# Substitutions in a minibinder against human mucin-6

The target, from human mucin-6 (MUC6): GHCSLEGGSFVTTFDARPYRFHGTCTYILLQSPQLPEDGALMAVYDKSGVSHSETSLVAVVYLSRQDKIVISQDEVVTNNGEAKWLPYKTRNITVFRQTSTHLQMATSFGLELVVQLRPIFQAYVTVGPQFRGQTRGLCGNFNGDTTDDFTTSMGIAEGTASLFVDSWRAGNCPAALERETDPCS

The 85-residue starting minibinder: SMKRIRVYIEVEGDPEKIEEAALKIEEIAKELGVDVFVFVREEDGKTTVVILVEGDEEKVKEFVERVREILKELGAKVEVEEEEL

Predicted complex (target, then binder):
Amino acid sequence: GHCSLEGGSFVTTFDARPYRFHGTCTYILLQSPQLPEDGALMAVYDKSGVSHSETSLVAVVYLSRQDKIVISQDEVVTNNGEAKWLPYKTRNITVFRQTSTHLQMATSFGLELVVQLRPIFQAYVTVGPQFRGQTRGLCGNFNGDTTDDFTTSMGIAEGTASLFVDSWRAGNCPAALERETDPCS
Amino acid sequence: SMKRIRVYIEVEGDPEKIEEAALKIEEIAKELGVDVFVFVREEDGKTTVVILVEGDEEKVKEFVERVREILKELGAKVEVEEEEL
Repeated sequence: GHCSLEGGSFVTTFDARPYRFHGTCTYILLQSPQLPEDGALMAVYDKSGVSHSETSLVAVVYLSRQDKIVISQDEVVTNNGEAKWLPYKTRNITVFRQTSTHLQMATSFGLELVVQLRPIFQAYVTVGPQFRGQTRGLCGNFNGDTTDDFTTSMGIAEGTASLFVDSWRAGNCPAALERETDPCS
Repeated sequence: SMKRIRVYIEVEGDPEKIEEAALKIEEIAKELGVDVFVFVREEDGKTTVVILVEGDEEKVKEFVERVREILKELGAKVEVEEEEL
């Protein structure tokens, strides 16, 4: 299964359902029982241009009980707040420079993340077949049916991307204060 | 520098009641200056809400105490696990 996060806050789910949103928070991309130690993949979005309505990906976070790996647009990789030189290995995860413009996080549990650093910060999530029907979050449920890919964190299928995306908000949203003060939102 | 810790709070209970508390929990996190992540986990047909908080040890412990009180008032079952970073 493939999920992509491309410029302008465009997302394509594991079931190939495309959508766009305008948000400035941390969101759950992928949760699954296939991710060990309560793992979750998250995406951080912030304002990206001269318009307050434009947002773009600024970081990807893999979070588990043991690790908090952050790959950010400033090209720094951290784990649990400490900067790491590449290649960086844990027991189940290897982060390495794939090319001059791309980083890769490979795992032993069927998750692969490729991050394009330049010219635009983008991310590509690949999961093995064991994840079929067992994913939740912005990347959808991977059940082969696009009609319920907008399933909220409470299990409600929505017809609009905005309600779906808002339900997957996780934690700190520093740019959310800027959205609250935007007169055109 | 000051000691940083990470705490997992696992909550079982009525999802609607826990969702109502989520805004208050996030406000407490902002007040104390700690990082919080809230997500849902499903195991064996059960839904568990996981609250992960990390930051300064003293502030995280205060966060946990205040959140535990809120969740106890909702009748939720709460388990807490601490990890040093």

The site on the target combined strand residues (Thr26, Ile28, Met42, Leu63, Lys68), a short helix around Ser167, and loops carrying Gln31, Asp38, Arg65, Met154 and Arg169. All structures and binding changes were computed, not measured in the lab.

## Aspartate 35 to glutamate, valine 40 to tyrosine, threonine 48 to valine

Predicted binding went up, and this variant became the working design. The starting binder had no reliable placement, but now its second strand met the target. Glu35 formed a salt bridge with target Lys68, while Tyr40 made a backbone hydrogen bond to target Gln31 and rested against target Ser153 and Met154. Val48 made no consistent contact. No single substitution could be credited.

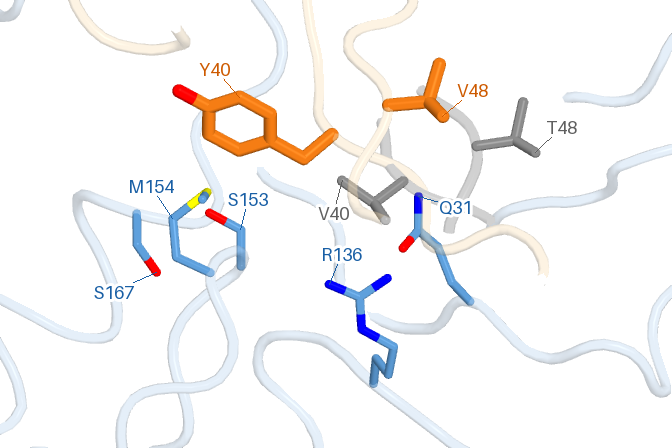
Valine 40 to tyrosine and threonine 48 to valine, with target Gln31, Ser153 and Met154; old side chains are gray, new ones orange and target residues blue. Each close-up shows one of several predicted models, with close polar atoms joined by dashes; the description keeps to bonds found in a majority of the models.

## Arginine 6 to tyrosine, tyrosine 40 to valine, glutamate 54 to threonine

The binder was now predicted to bind far less readily, and the variant was dropped. It no longer had a reliable placement. Arg6 had hydrogen-bonded to target Asn80 and Glu54 had paired with target Lys68, so losing these polar links was a plausible cause.

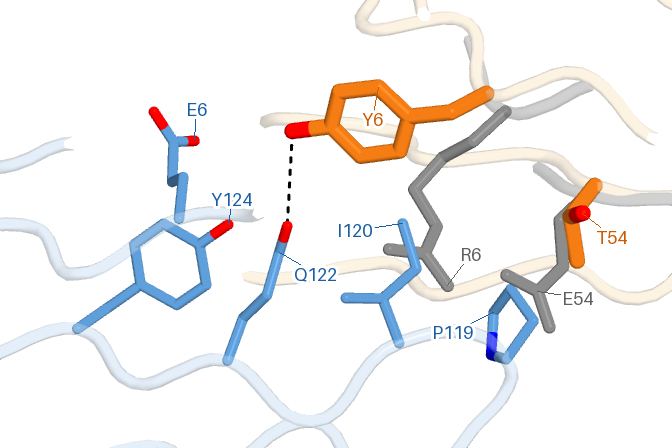
Arginine 6 to tyrosine and glutamate 54 to threonine, with the old binder overlaid on the new pose and target Glu6, Gln122 and Tyr124 drawn.

## Tyrosine 40 to valine, leucine 52 to phenylalanine

The modelled grip was about as tight as before, so the working design stood. Val40 traded the tyrosine's contacts for a backbone hydrogen bond to target Arg136. Phe52 kept leucine's contact with target Leu63 and reached target Ser64 and Arg65, without a net gain.

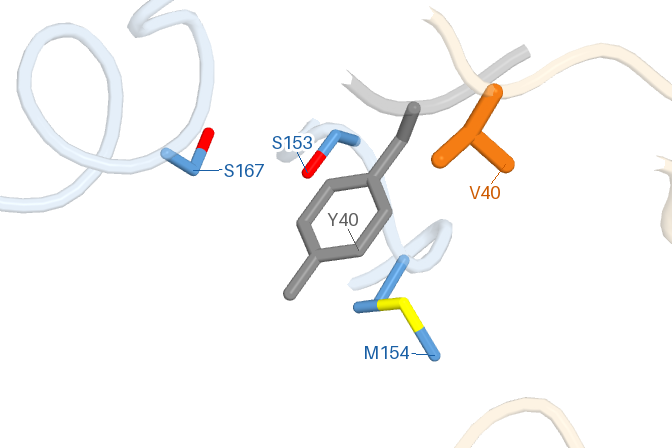
Tyrosine 40 to valine, with target Ser153, Met154 and Ser167.

## Phenylalanine 37 to isoleucine, tyrosine 40 to valine, leucine 52 to phenylalanine

Interaction was predicted to be disfavored, and nothing was kept. Only Ile37 distinguished this variant from the previous one, making it the likely liability. It retained phenylalanine's contact with target Met42 and added target Leu63 and Ala170, so the contacts did not explain the loss. A flat ring may have fitted better than a branched side chain.

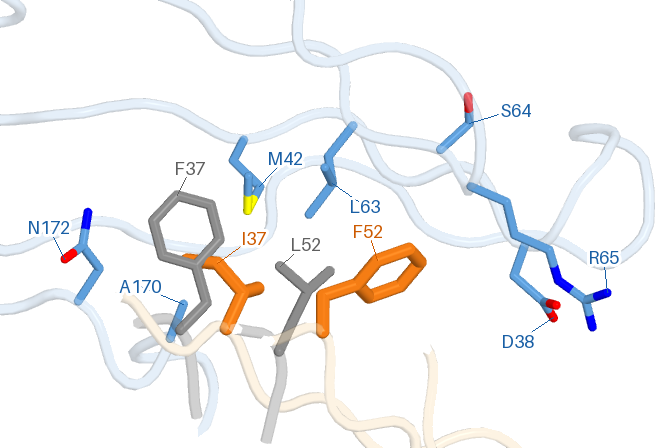
Phenylalanine 37 to isoleucine and leucine 52 to phenylalanine, with target Met42, Leu63 and Ala170.

## Phenylalanine 39 to tyrosine, tyrosine 40 to valine

These substitutions left a stronger predicted binder and were carried forward. Tyr39 still lay against target Ile28 and Ala170 and also reached target Met42, perhaps covering that nonpolar patch more fully. Val40 gave up target Met154 but kept the backbone hydrogen bond to target Gln31.

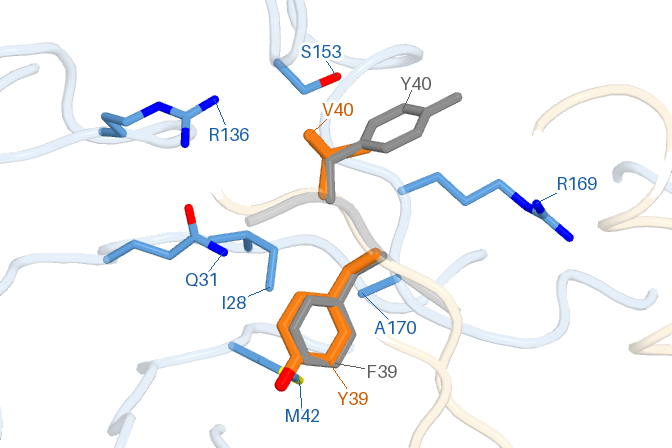
Phenylalanine 39 to tyrosine and tyrosine 40 to valine, with target Ile28, Gln31 and Met42.

## Leucine 23 to tyrosine, tyrosine 39 to phenylalanine

Taken together, these substitutions probably disfavored predicted binding and were set aside. Leu23, on the binder's first helix, had made no consistent contact, and Tyr23 only grazed target Arg169, Ala176 and Arg179. Phe39 lost target Met42.

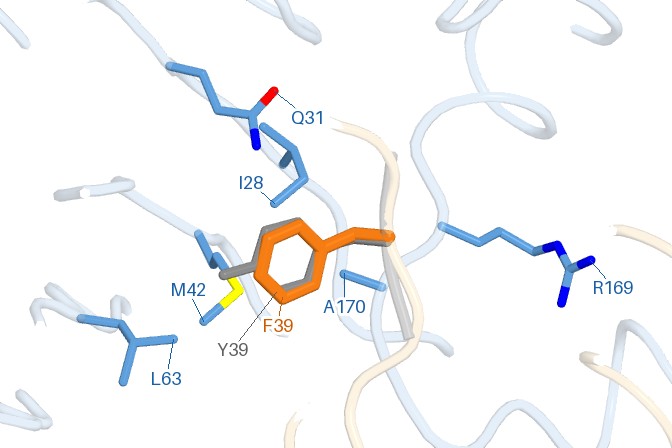
Tyrosine 39 to phenylalanine, with target Ile28, Met42 and Ala170.

## Glutamate 16 to leucine, glutamate 19 to tyrosine, tyrosine 39 to phenylalanine

Computed binding rose, and all three substitutions were kept. Glu19 had only brushed target Met154, whereas Tyr19 settled against target Met154 and Arg169 and hydrogen-bonded to the target backbone at Ser167 and Arg169. This foothold for the helix may have helped, though it was not tested alone. Leu16 skimmed target Met154, and Phe39 exchanged target Met42 for Leu63.

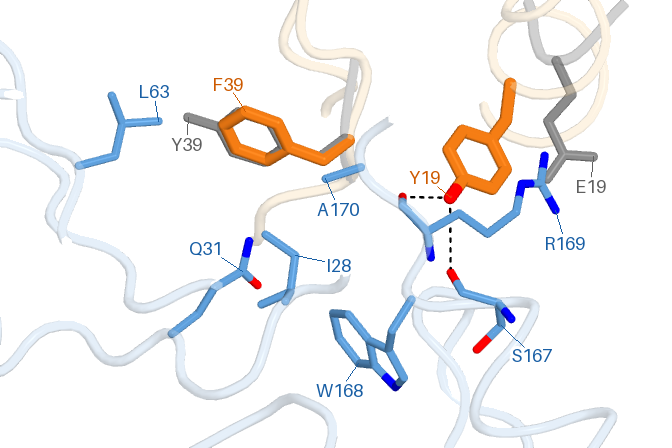
Tyrosine 39 to phenylalanine and glutamate 19 to tyrosine, with target Ile28, Leu63, Ser167 and Arg169.

## Leucine 16 to glutamate, tyrosine 19 to leucine, threonine 47 to leucine

This variant was expected to bind more readily and became the working design. Leu47, on the third strand, pressed against target Met154, whereas threonine had just grazed target Ser153. Leucine suits methionine's nonpolar side chain, and that pairing may have outweighed the loss of Tyr19's hydrogen bonds. Glu16 and Leu19 hardly reached target Met154.

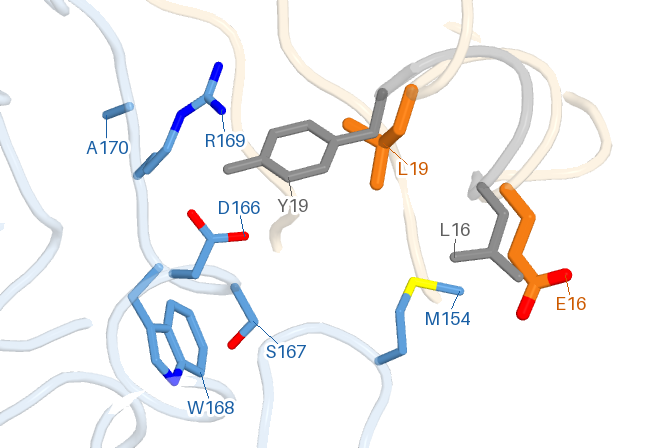
Tyrosine 19 to leucine and leucine 16 to glutamate, with target Met154, Ser167 and Arg169.

## Valine 50 to glutamate, leucine 52 to phenylalanine

The predicted grip was far looser, and the variant was discarded. Val50 had made no lasting contact, but Glu50 brought a negative charge near the acidic target Asp38, and the binder shifted position. Phe52 made the same contacts as in the earlier neutral variant, which pointed to Glu50 as the likelier cause.

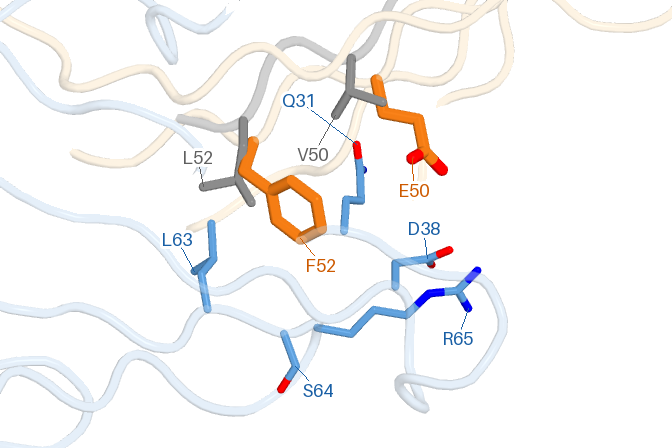
Leucine 52 to phenylalanine and valine 50 to glutamate, with target Asp38, Leu63 and Arg65.

## Glutamate 26 to valine

Under this substitution, the modelled interaction was strongly disfavored, so Glu26 stayed. Valine touched target Asn172 and Pro174 but could not replace the salt bridge to target Arg169. Binder Phe37 also lost target Thr26, Met42 and Ala170, suggesting that a change on the helix had disturbed the strand's packing.

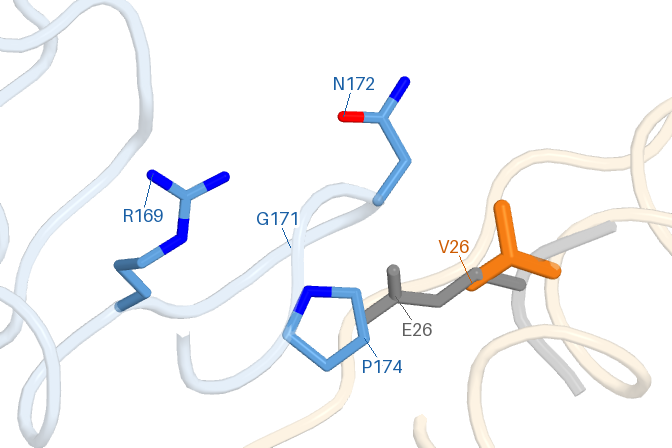
Glutamate 26 to valine, with target Arg169, Asn172 and Pro174.

## Leucine 19 to phenylalanine, phenylalanine 39 to tyrosine

This pair left a slightly stronger predicted binder and was carried forward. Where leucine had scarcely met the target, Phe19 lay against target Met154, Ser167 and Arg169. Tyr39 added target Leu63, although binder Phe37 lost target Ala170. Either larger side chain could have supplied the small gain.

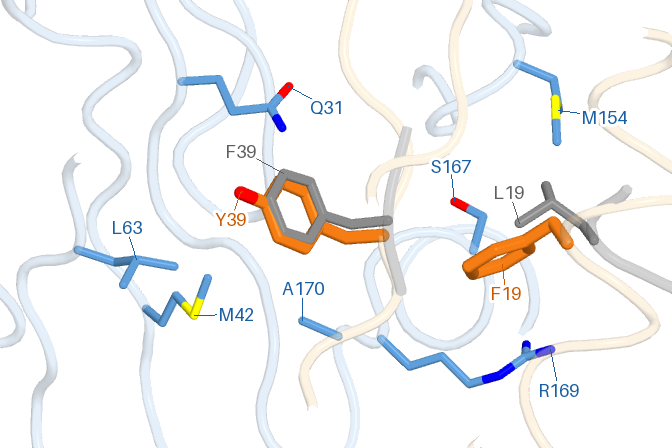
Phenylalanine 39 to tyrosine and leucine 19 to phenylalanine, with target Leu63, Met154 and Arg169.

## Alanine 22 to serine, glutamate 26 to tyrosine, phenylalanine 37 to tyrosine

As a set, these appeared to disfavor computed binding and were not kept. Ser22, like alanine, made no consistent contact. Glu26 had by now been resting on target Gly171 without its salt bridge, and Tyr26 added target Asn172. Tyr37 hydrogen-bonded to target Lys68 and exchanged target Leu63 for Ala170. Any gains may have been outweighed as binder Phe19 lost target Met154 and Arg169, and Tyr39 lost target Leu63.

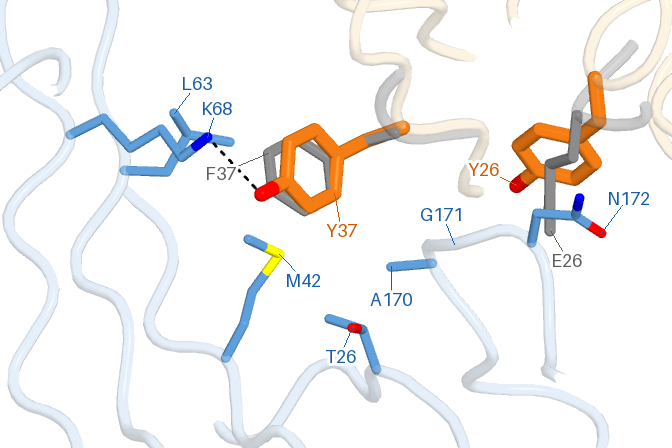
Phenylalanine 37 to tyrosine and glutamate 26 to tyrosine, with target Met42, Lys68 and Gly171.

## Glutamate 26 to tyrosine, leucine 52 to tryptophan

Predicted binding stayed roughly level, and the working design was unchanged. Tyr26 gained a hydrogen bond to the backbone of target Gly171. Trp52 extended from target Leu63 to Lys68, but binder Glu54 lost its salt bridge to that lysine, so gains and losses may have cancelled.

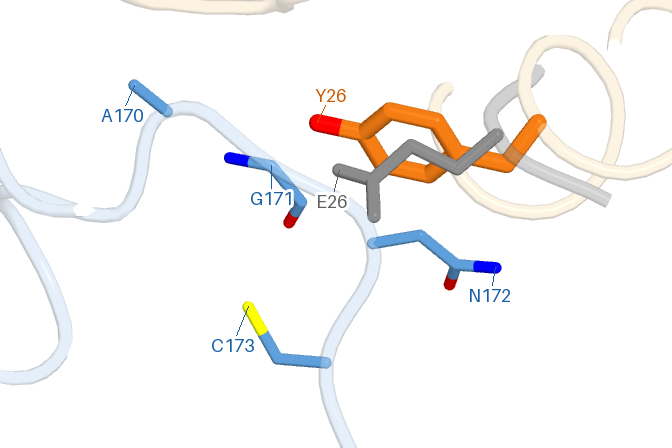
Glutamate 26 to tyrosine, with target Ala170, Gly171 and Asn172.

## Glutamate 26 to tyrosine

With this substitution alone, the binder was predicted to bind less readily, and Glu26 was retained. Tyr26 again bonded to the backbone of target Gly171, but binder Phe19, Phe37 and Tyr39 lost target Arg169, Lys68 and Leu63, respectively. The bulky ring may have unseated them. The comparison also suggested that Trp52 had offset this cost in the previous variant.

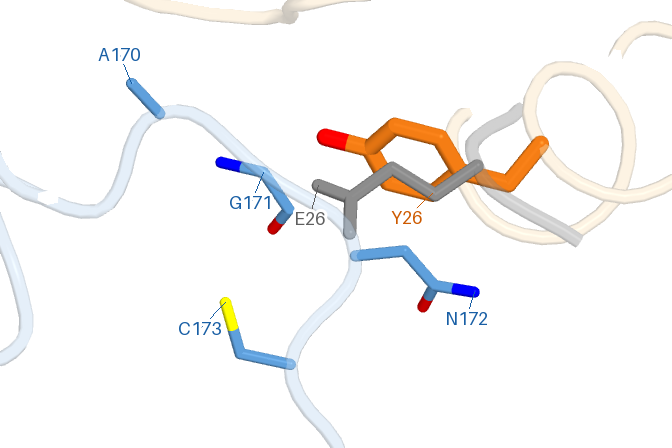
Glutamate 26 to tyrosine, with target Gly171, Asn172 and Cys173.

## The final design

The best design overall came from leucine 19 to phenylalanine with phenylalanine 39 to tyrosine: SMKRIRVYIEVEGDPEKIFEAALKIEEIAKELGVEVFVYVREEDGKLVVVILVEGDEEKVKEFVERVREILKELGAKVEVEEEEL

It differed from the start at Phe19, Glu35, Tyr39, Leu47 and Val48. Its predicted binding was far better, and its interface was modelled with confidence.

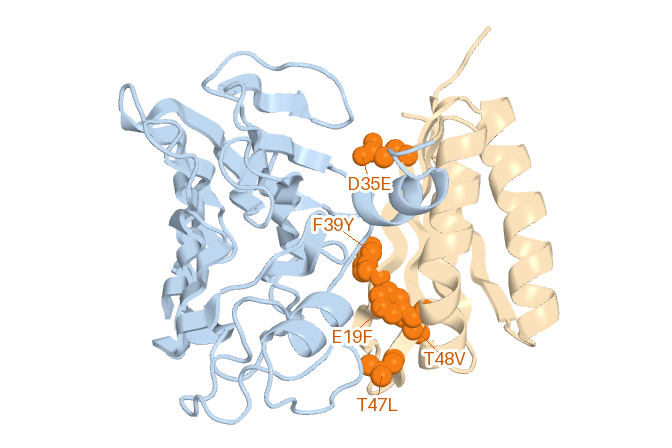
The final complex, with the target pale blue, the binder pale orange and side chains that differ from the start as orange spheres.

## What the predictions favored

The predictions favored a binder whose second strand carried aromatic rings, Phe37 and Tyr39, over the target's nonpolar Ile28, Met42 and Leu63. Backbone hydrogen bonds tied binder Val38 to target Ala170 and Val40 to target Gln31. Nonpolar Phe19 and Leu47 covered target Met154, and Leu52 met target Leu63, where larger rings appeared tolerable.

Around this patch, the favored side chains were charged. Binder Glu35 and Glu54 paired with target Lys68, Glu10 and Glu81 with target Arg65, and Arg41 with target Asp38, while binder Arg6 hydrogen-bonded to target Asn80. None of these was tested alone.

The predictions also favored keeping glutamate at binder position 26 over valine or tyrosine. With less certainty, because the substitutions came in groups, they argued against replacing binder Phe37, removing Arg6 and Glu54 together, or placing an acid at position 50 beside target Asp38.